Tuning a nanobody against a Vibrio flavodoxin

The target is a Vibrio protein annotated as a flavodoxin, or possibly one domain of it. The site of interest combines a largely hydrophobic helical stretch, which also carries an arginine, with nearby strands and loops.

Target sequence: MHIESPLVASKNQWLHDQVECEFPTKESLEGLALYQRSLSERTLQPLSCSLEKSDDELEHFLVDFHRLTILFSILQSKRWASEAERALIVEFLTQIILAPEHALYVSFSAGEPVGAAMLTYGDDQLLVSDVIYRDKTKLEEIEKYVAELVATVQKESPAPTSILLEA

Starting binder, a 121-residue nanobody: QVQLVESGGGMVQPGGSLRLSCAASGFTYRILLLSWVRRAPGKGPEWVSYIDGDTGDIDYADSVKGRFTISRDNAKNTLYLQMNSLKPEDTALYYCARLTEDPDDKFKLIWGQGTQVTVSS

Here is the predicted structure of the unmutated complex.
Amino acid sequence: MHIESPLVASKNQWLHDQVECEFPTKESLEGLALYQRSLSERTLQPLSCSLEKSDDELEHFLVDFHRLTILFSILQSKRWASEAERALIVEFLTQIILAPEHALYVSFSAGEPVGAAMLTYGDDQLLVSDVIYRDKTKLEEIEKYVAELVATVQKESPAPTSILLEA
Amino acid sequence: QVQLVESGGGMVQPGGSLRLSCAASGFTYRILLLSWVRRAPGKGPEWVSYIDGDTGDIDYADSVKGRFTISRDNAKNTLYLQMNSLKPEDTALYYCARLTEDPDDKFKLIWGQGTQVTVSS
């Protein structure tokens, strides 16, 4: 069954717009192209885990200034294998101008950065995308991290009607 | 090994002021961020203010802009947070925090023990 959401298009357009400015670097455009190629390998599904805090002692920080955007970008670059690809992704993602509709998070365990994700807010939906957690690639492990993150950062907000994970 | 020790917390009435200090000792390689982080009751950590370790640029969370001032004294290896016009919402445990990068590209967030700030009538 194929699931679609306008939030995926919103997130992808927002990221595209970060480098389609007056004076993009060649490297940021190449990084965008690498990112865009990865999208065909991603799947969208409802989050199937309950929103319970895990026993992991994770600290989740909203990325609200440029220095944390660099850390977020380095974590995200681990999705790519080569150092050259990783450098292009970092160049691309550090162009992000922060916006509340696309919240970036970095997660630490005992002071070590171990995870990152993007939360895109719609009217009644929340999209969680661009998830990196340690070296985990199995959907179940990614879903557990995402459930913990969302449970922690959404405590005081009205709960969304649905939560979607793009993995 | 790096040690960060905060001081200057306490109880104060709304509208009051406090000045937090963070004394640092020990060795670090590269400091990306010198910052204050707070943890309000029942909430996760929130960046309050920072100094960029490379550029010296300073910024603040929107909730404290105009009321808080971060500064440093490099000779004393001390970071400060001047907090004015305090509100009950500022009640939290305040941590001095450094984001560092060693030569092996390993990032580390280093915290002090925290100093409590309580703003109540």

Residues are numbered sequentially along each chain, rather than by an antibody scheme. On the target, the helical part of the site includes Arg67, Leu68, Ile70, Leu71 and Ile74. Strands contribute Glu59, Phe61, Phe108 and Pro113, while Phe65 and Gly111 lie in loops. The nanobody meets this surface with its three CDR loops and part of its framework.

Every structure here is a computed model, and every binding outcome is a prediction drawn from such models rather than a measurement. Each candidate is made from the incumbent, the best design so far, and its mutations carry forward only if it comes out ahead.

1. The first candidate combines Leu33→Glu in CDR1 with Asp54→Glu and Ile58→Lys in CDR2. In the starting binder, Leu33 rests against target Phe65 and Arg67, Asp54 forms a salt bridge with Arg67, and Ile58 has no steady contact. The result is likely a far poorer binder than the incumbent. Glu33 keeps Arg67 but loses Phe65, Glu54 makes no salt bridge, and binder Arg30 and Leu32 part from Arg67. Lost packing and charge pairing are both plausible causes, but no single mutation can take the blame.

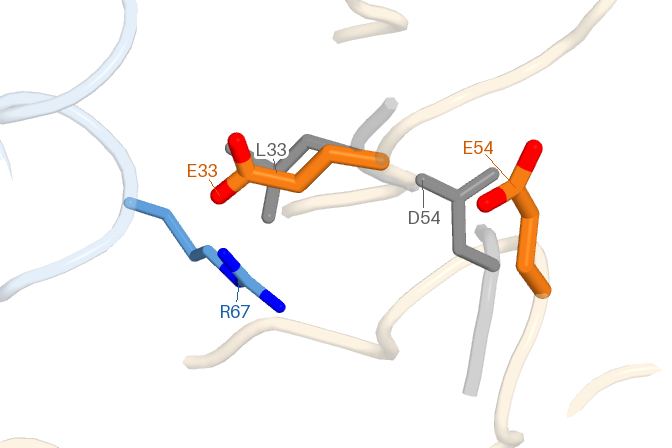
Leu33→Glu and Asp54→Glu beside target Arg67, with the old binder laid onto the new pose, old side chains in gray, new ones in orange and the target in blue. Only one of the repeated predictions is pictured each time, with dashes for its possible hydrogen bonds; some don't hold up in repeat predictions, and the text doesn't count them.

2. Phe107→Met changes a CDR3 residue that lies against target Leu71, Ile74 and Pro113. Next to the incumbent, this variant is predicted to bind about equally well. Methionine reaches the same residues, while target Arg67 trades its contact with binder Leu32 for one with Tyr50. A flexible hydrophobic chain can apparently stand in for the ring, but with nothing gained, Phe107 stays.

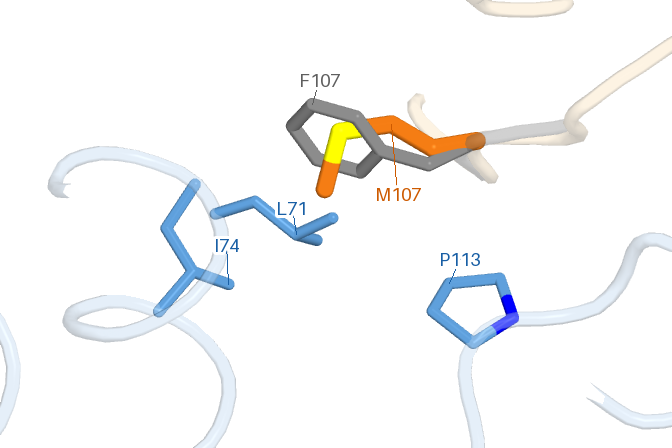
Phe107→Met with target Leu71, Ile74 and Pro113.

3. Leu99→Gly removes a CDR3 side chain that touches target Leu71. Probably, this leaves the nanobody binding far less tightly. The model cannot place the variant on the target with confidence, so there are no new contacts to read. Glycine may both leave a hydrophobic gap and loosen the loop.

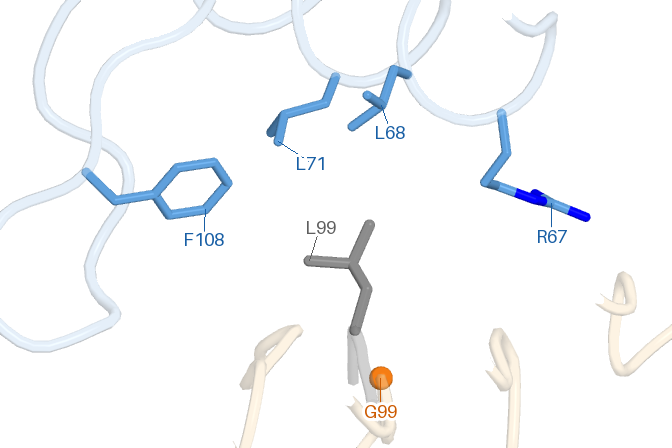
Leu99→Gly, laid onto the earlier design's pose, with target Arg67, Leu68, Leu71 and Phe108.

4. Asp52→Tyr puts an aromatic ring in CDR2, where the aspartate forms a salt bridge with target Arg67. For this binder, the mutation is predicted to hinder binding severely. Tyr52 leans on target Phe65 instead, and that packing seems a poor exchange for a negative charge beside the arginine.

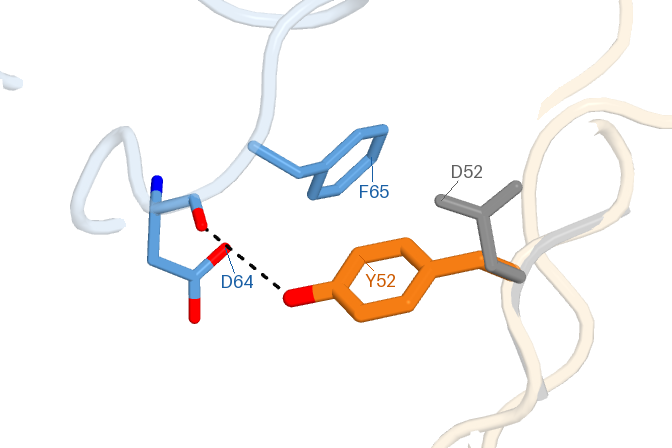
Asp52→Tyr with target Asp64 and Phe65, the old binder laid onto the new pose.

5. Asp52→Asn replaces the same partner of target Arg67 with a neutral side chain of similar shape. This likely makes a poorer binder than the incumbent. Asn52 hydrogen-bonds to Arg67 and packs against it, but the pose shifts: binder Tyr50 gains contact with Arg67, Leu32 loses it, and Leu33 leaves target Phe65. Since the shape changes so little, the charge itself appears to matter.

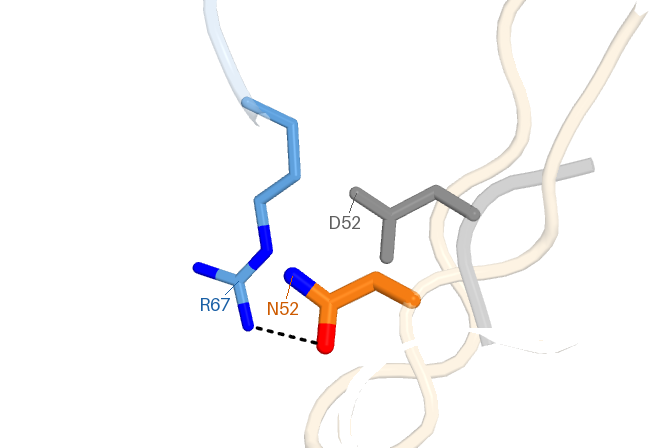
Asp52→Asn next to target Arg67.

6. Leu109→Thr alters a CDR3 residue that nestles against target Phe61, Phe108 and Gly111, with a backbone-to-backbone hydrogen bond to Gly111. Compared with the incumbent, the variant is expected to bind far worse. No reliable pose emerges. Threonine is shorter, more polar and branched near the backbone, so it may fit this aromatic patch badly.

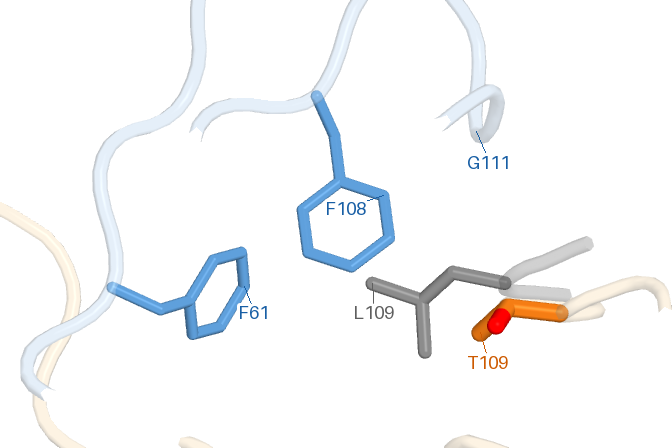
Leu109→Thr, laid onto the earlier design's pose, with target Phe61, Phe108 and Gly111.

7. Phe107→Trp enlarges the CDR3 ring that touches target Leu71, Ile74 and Pro113. The mutation probably leaves the nanobody binding more tightly. Trp107 keeps Leu71 and Ile74, gives up Pro113, and reaches Arg67 and Ile70. The broader ring seems to help by covering more of the helix. This candidate becomes the incumbent.

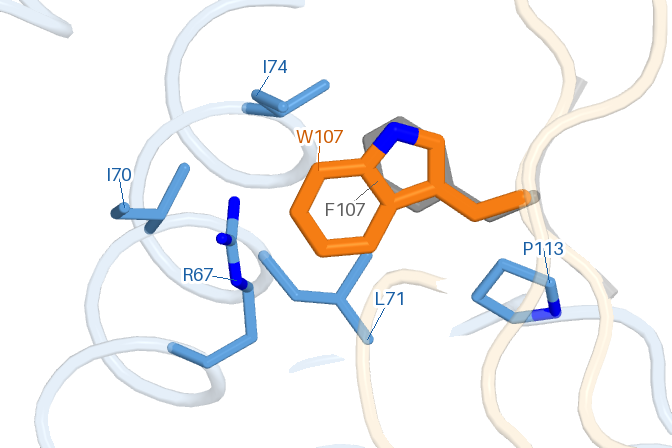
Phe107→Trp with target Arg67, Ile70, Leu71, Ile74 and Pro113.

8. Leu109→Ile swaps in an isomer of the leucine that contacts target Phe61, Phe108 and Gly111. In the prediction, this greatly hinders binding. Ile109 retains Phe108, Gly111 and the backbone hydrogen bond but loses Phe61. In the binder's framework, Val37 also loses Phe61, and Lys43 stops packing against target Glu156. Hydrophobicity alone is apparently not enough, since moving a branch closer to the backbone seems to disturb the fit around Phe61.

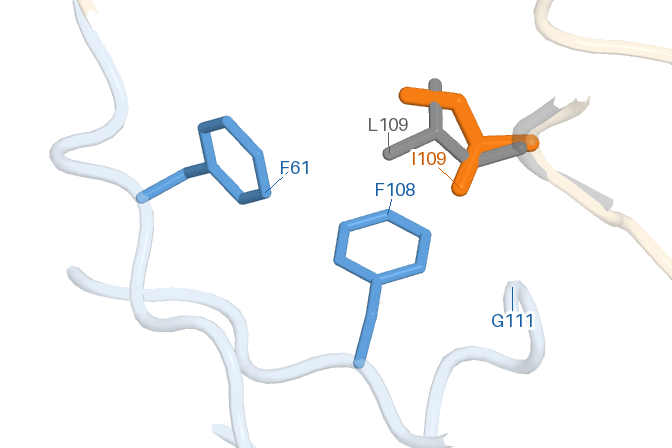
Leu109→Ile among target Phe61, Phe108 and Gly111.

9. Asp52→Gly strips away the CDR2 side chain along with its salt bridge to target Arg67. The likely result is a poorer binder than the incumbent. Gly52 only grazes the arginine, binder Arg30 and Leu32 move away from it, and Leu33 loses target Phe65. Other binder residues gather around Arg67, with Tyr50 packing, Thr55 hydrogen-bonding and Asp57 forming a salt bridge. That rearrangement may make up for part of the loss.

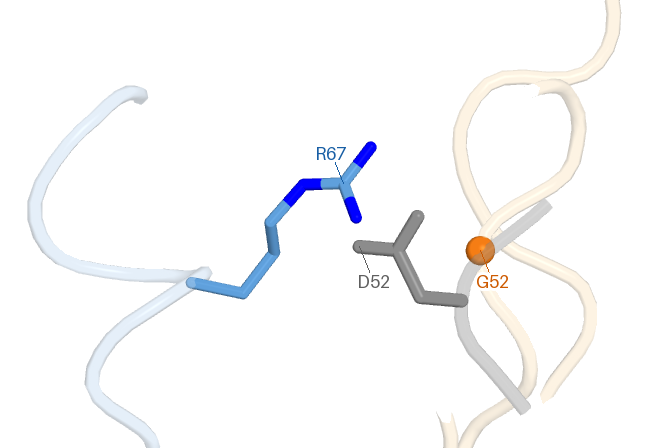
Asp52→Gly beside target Arg67.

10. Leu109→Asn places an amide where leucine meets target Phe61, Phe108 and Gly111. Set against the incumbent, this variant has far worse predicted binding. Its position on the target is too uncertain to interpret. Asparagine branches at the same point as leucine, which suggests that a similar outline is insufficient when the side chain is polar.

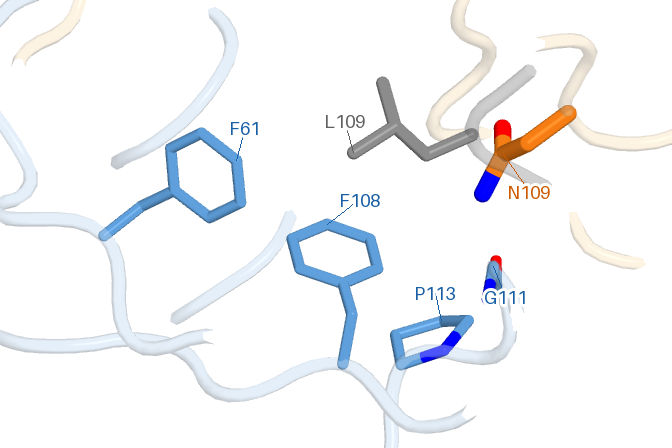
Leu109→Asn, laid onto the earlier design's pose, with target Phe61, Phe108, Gly111 and Pro113.

11. Tyr29→Phe in CDR1 arrives together with Thr100→Val and Asp105→Gly in CDR3. None of the old residues has a steady contact with the target. Probably, the trio leaves the nanobody binding more tightly. The new residues make no steady contact either, and binder Lys43 no longer packs against target Glu156, so the contacts do not explain the gain. An effect on loop shape is possible, though no one mutation can be credited. All three join Trp107 in the new incumbent.

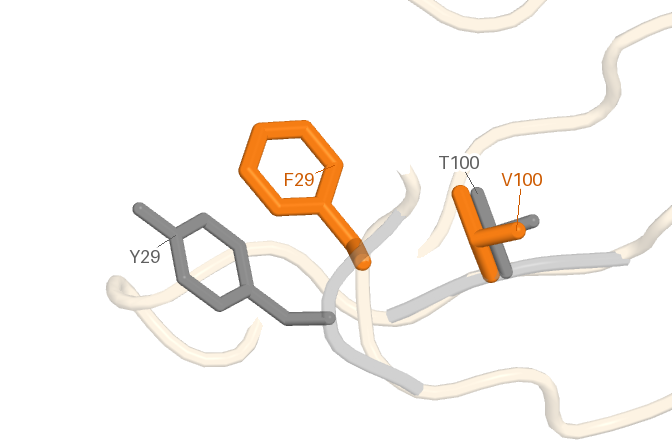
Tyr29→Phe and Thr100→Val, with no target residue near enough to draw.

12. Leu109→Thr returns, now in the updated incumbent, where leucine still sits against target Phe61, Phe108 and Gly111. For this binder too, it is predicted to hinder binding severely. Once again the model finds no dependable pose, suggesting that the changes elsewhere in CDR3 have not relaxed the need for leucine.

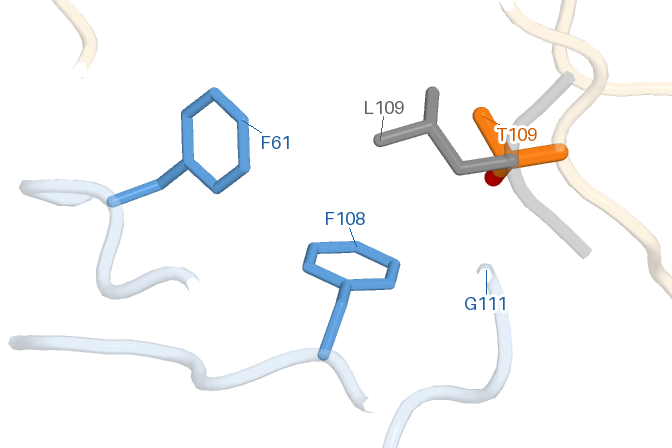
Leu109→Thr, laid onto the incumbent's pose, with target Phe61, Phe108 and Gly111.

13. Leu32→Phe enlarges a CDR1 residue that rests on target Arg67. The candidate is likely on par with the incumbent. Phe32 touches both Arg67 and Ile70, binder Tyr50 and Asp52 add packing against Arg67, and binder Asp59 reaches target Phe65. However, Trp107 loses Arg67 and Ile70, and Leu33 loses Phe65. The new ring seems mostly to take over surface that was already covered, and Leu32 stays.

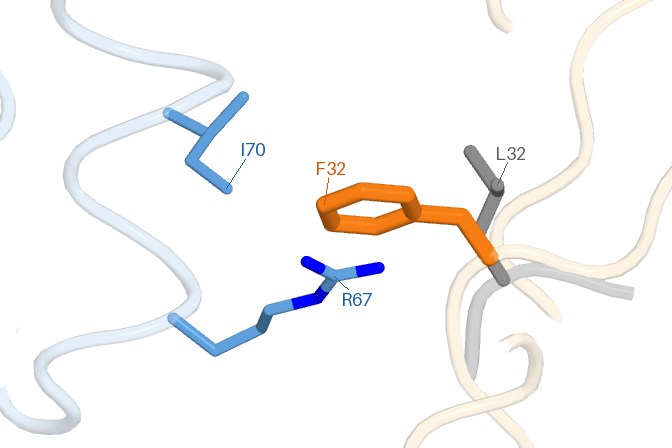
Leu32→Phe with target Arg67 and Ile70.

14. Tyr50→Ile replaces a CDR2 ring that lies against target Phe65. Next to the incumbent, the variant is modelled as binding about equally well. Ile50 contacts Phe65 and Arg67, while binder Asp52 gains packing with Arg67 and Asp59 with Phe65. In exchange, Leu32 and Leu33 lose their target contacts. The gains and losses plausibly cancel, and Tyr50 is kept.

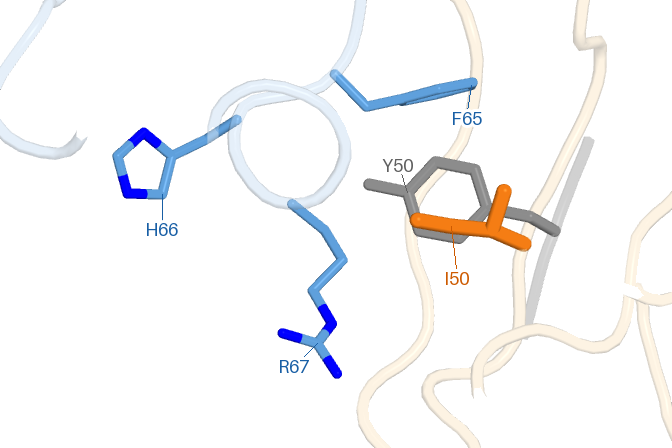
Tyr50→Ile with target Phe65, His66 and Arg67.

15. Leu99→Val shortens a CDR3 side chain that, in the current incumbent, packs against target Arg67. This probably leaves the nanobody binding much less tightly. Val99 has no lasting contact with the target. Taken with the glycine result, this suggests that the position needs the reach of leucine.

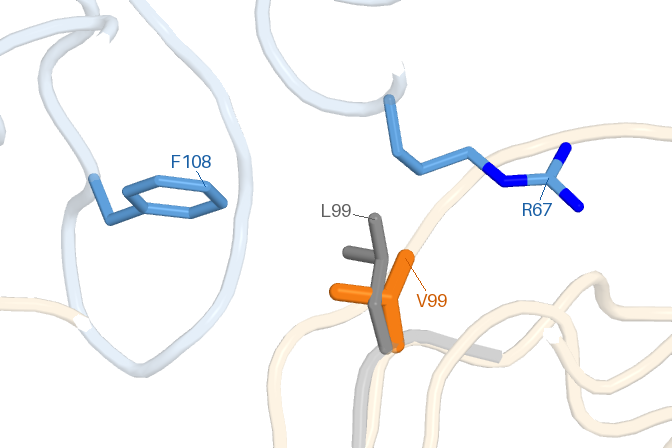
Leu99→Val with target Arg67 and Phe108.

16. Gly53→Leu adds a side chain in CDR2, between binder Asp52 and Asp54, where the glycine makes no steady target contact. For this binder, the mutation is predicted to help binding. Leu53 makes no steady contact either, so the interface offers no direct explanation. Replacing a flexible glycine might steady the loop that presents the aspartates to target Arg67. This candidate becomes the incumbent.

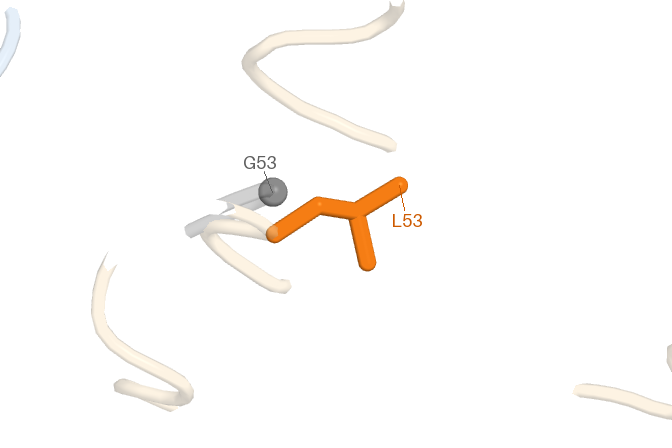
Gly53→Leu, with no target residue close enough to show.

17. Leu33→Phe brings a ring to the CDR1 position that touches target Phe65 and Arg67. It likely yields a far poorer binder than the incumbent. Phe33 keeps both partners, and the only contact lost is the packing of binder Leu109 against target Gly111. That hardly accounts for so large a drop, although the extra bulk may nudge the nanobody out of its close fit.

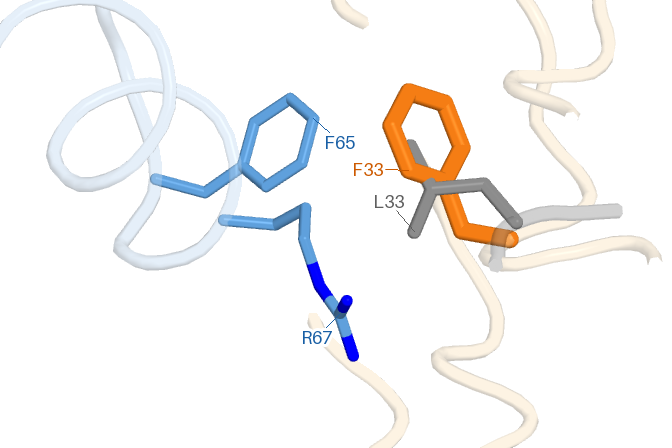
Leu33→Phe with target Phe65 and Arg67.

The best design overall is candidate 16, which carries Tyr29→Phe, Gly53→Leu, Thr100→Val, Asp105→Gly and Phe107→Trp. It is predicted to bind far better than the starting nanobody, and its interface is modelled with confidence.

Final sequence: QVQLVESGGGMVQPGGSLRLSCAASGFTFRILLLSWVRRAPGKGPEWVSYIDLDTGDIDYADSVKGRFTISRDNAKNTLYLQMNSLKPEDTALYYCARLVEDPDGKWKLIWGQGTQVTVSS

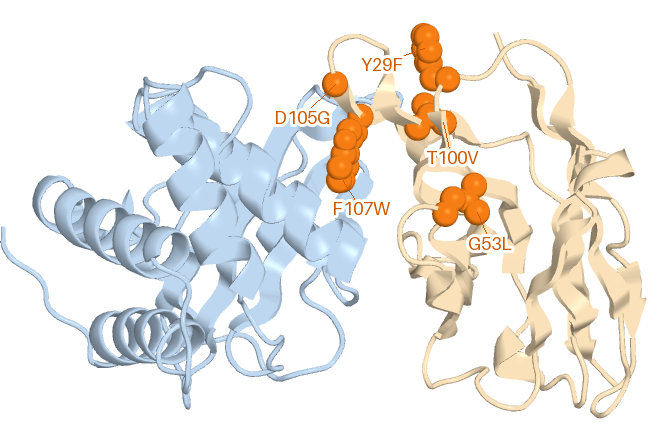
The whole final complex, with the target in pale blue, the binder in pale orange and the side chains that differ from the start as orange spheres.

So what does this target want from a binder? Around target Phe61 and Phe108, the predictions favor a closely fitted hydrophobic side chain. Binder Leu109 supplies it, along with a backbone hydrogen bond to target Gly111, while framework Val37, Pro45, Trp47 and Trp111 surround Phe61. Those framework positions go untested, as does the salt bridge from binder Arg39 to target Glu59.

Along the helix, the predictions favor a broad aromatic ring at binder position 107, with tryptophan ahead of phenylalanine and methionine, and the full length of leucine at 99. Target Arg67 is best served by a negative charge at binder position 52. Asp54 pairs with it too, although its contribution is never isolated. Leucine remains the preferred residue at binder position 33, against target Phe65 and Arg67, whereas 32 and 50 each tolerate the hydrophobic alternative tried.

The predictions argue against shortening Leu99, removing the charge of Asp52, putting phenylalanine at 33, or giving position 109 a side chain that is polar or branched next to the backbone. They also reward looking beyond the contact surface, since Leu53 and the combination of Phe29, Val100 and Gly105 improve predicted binding without any steady contact of their own.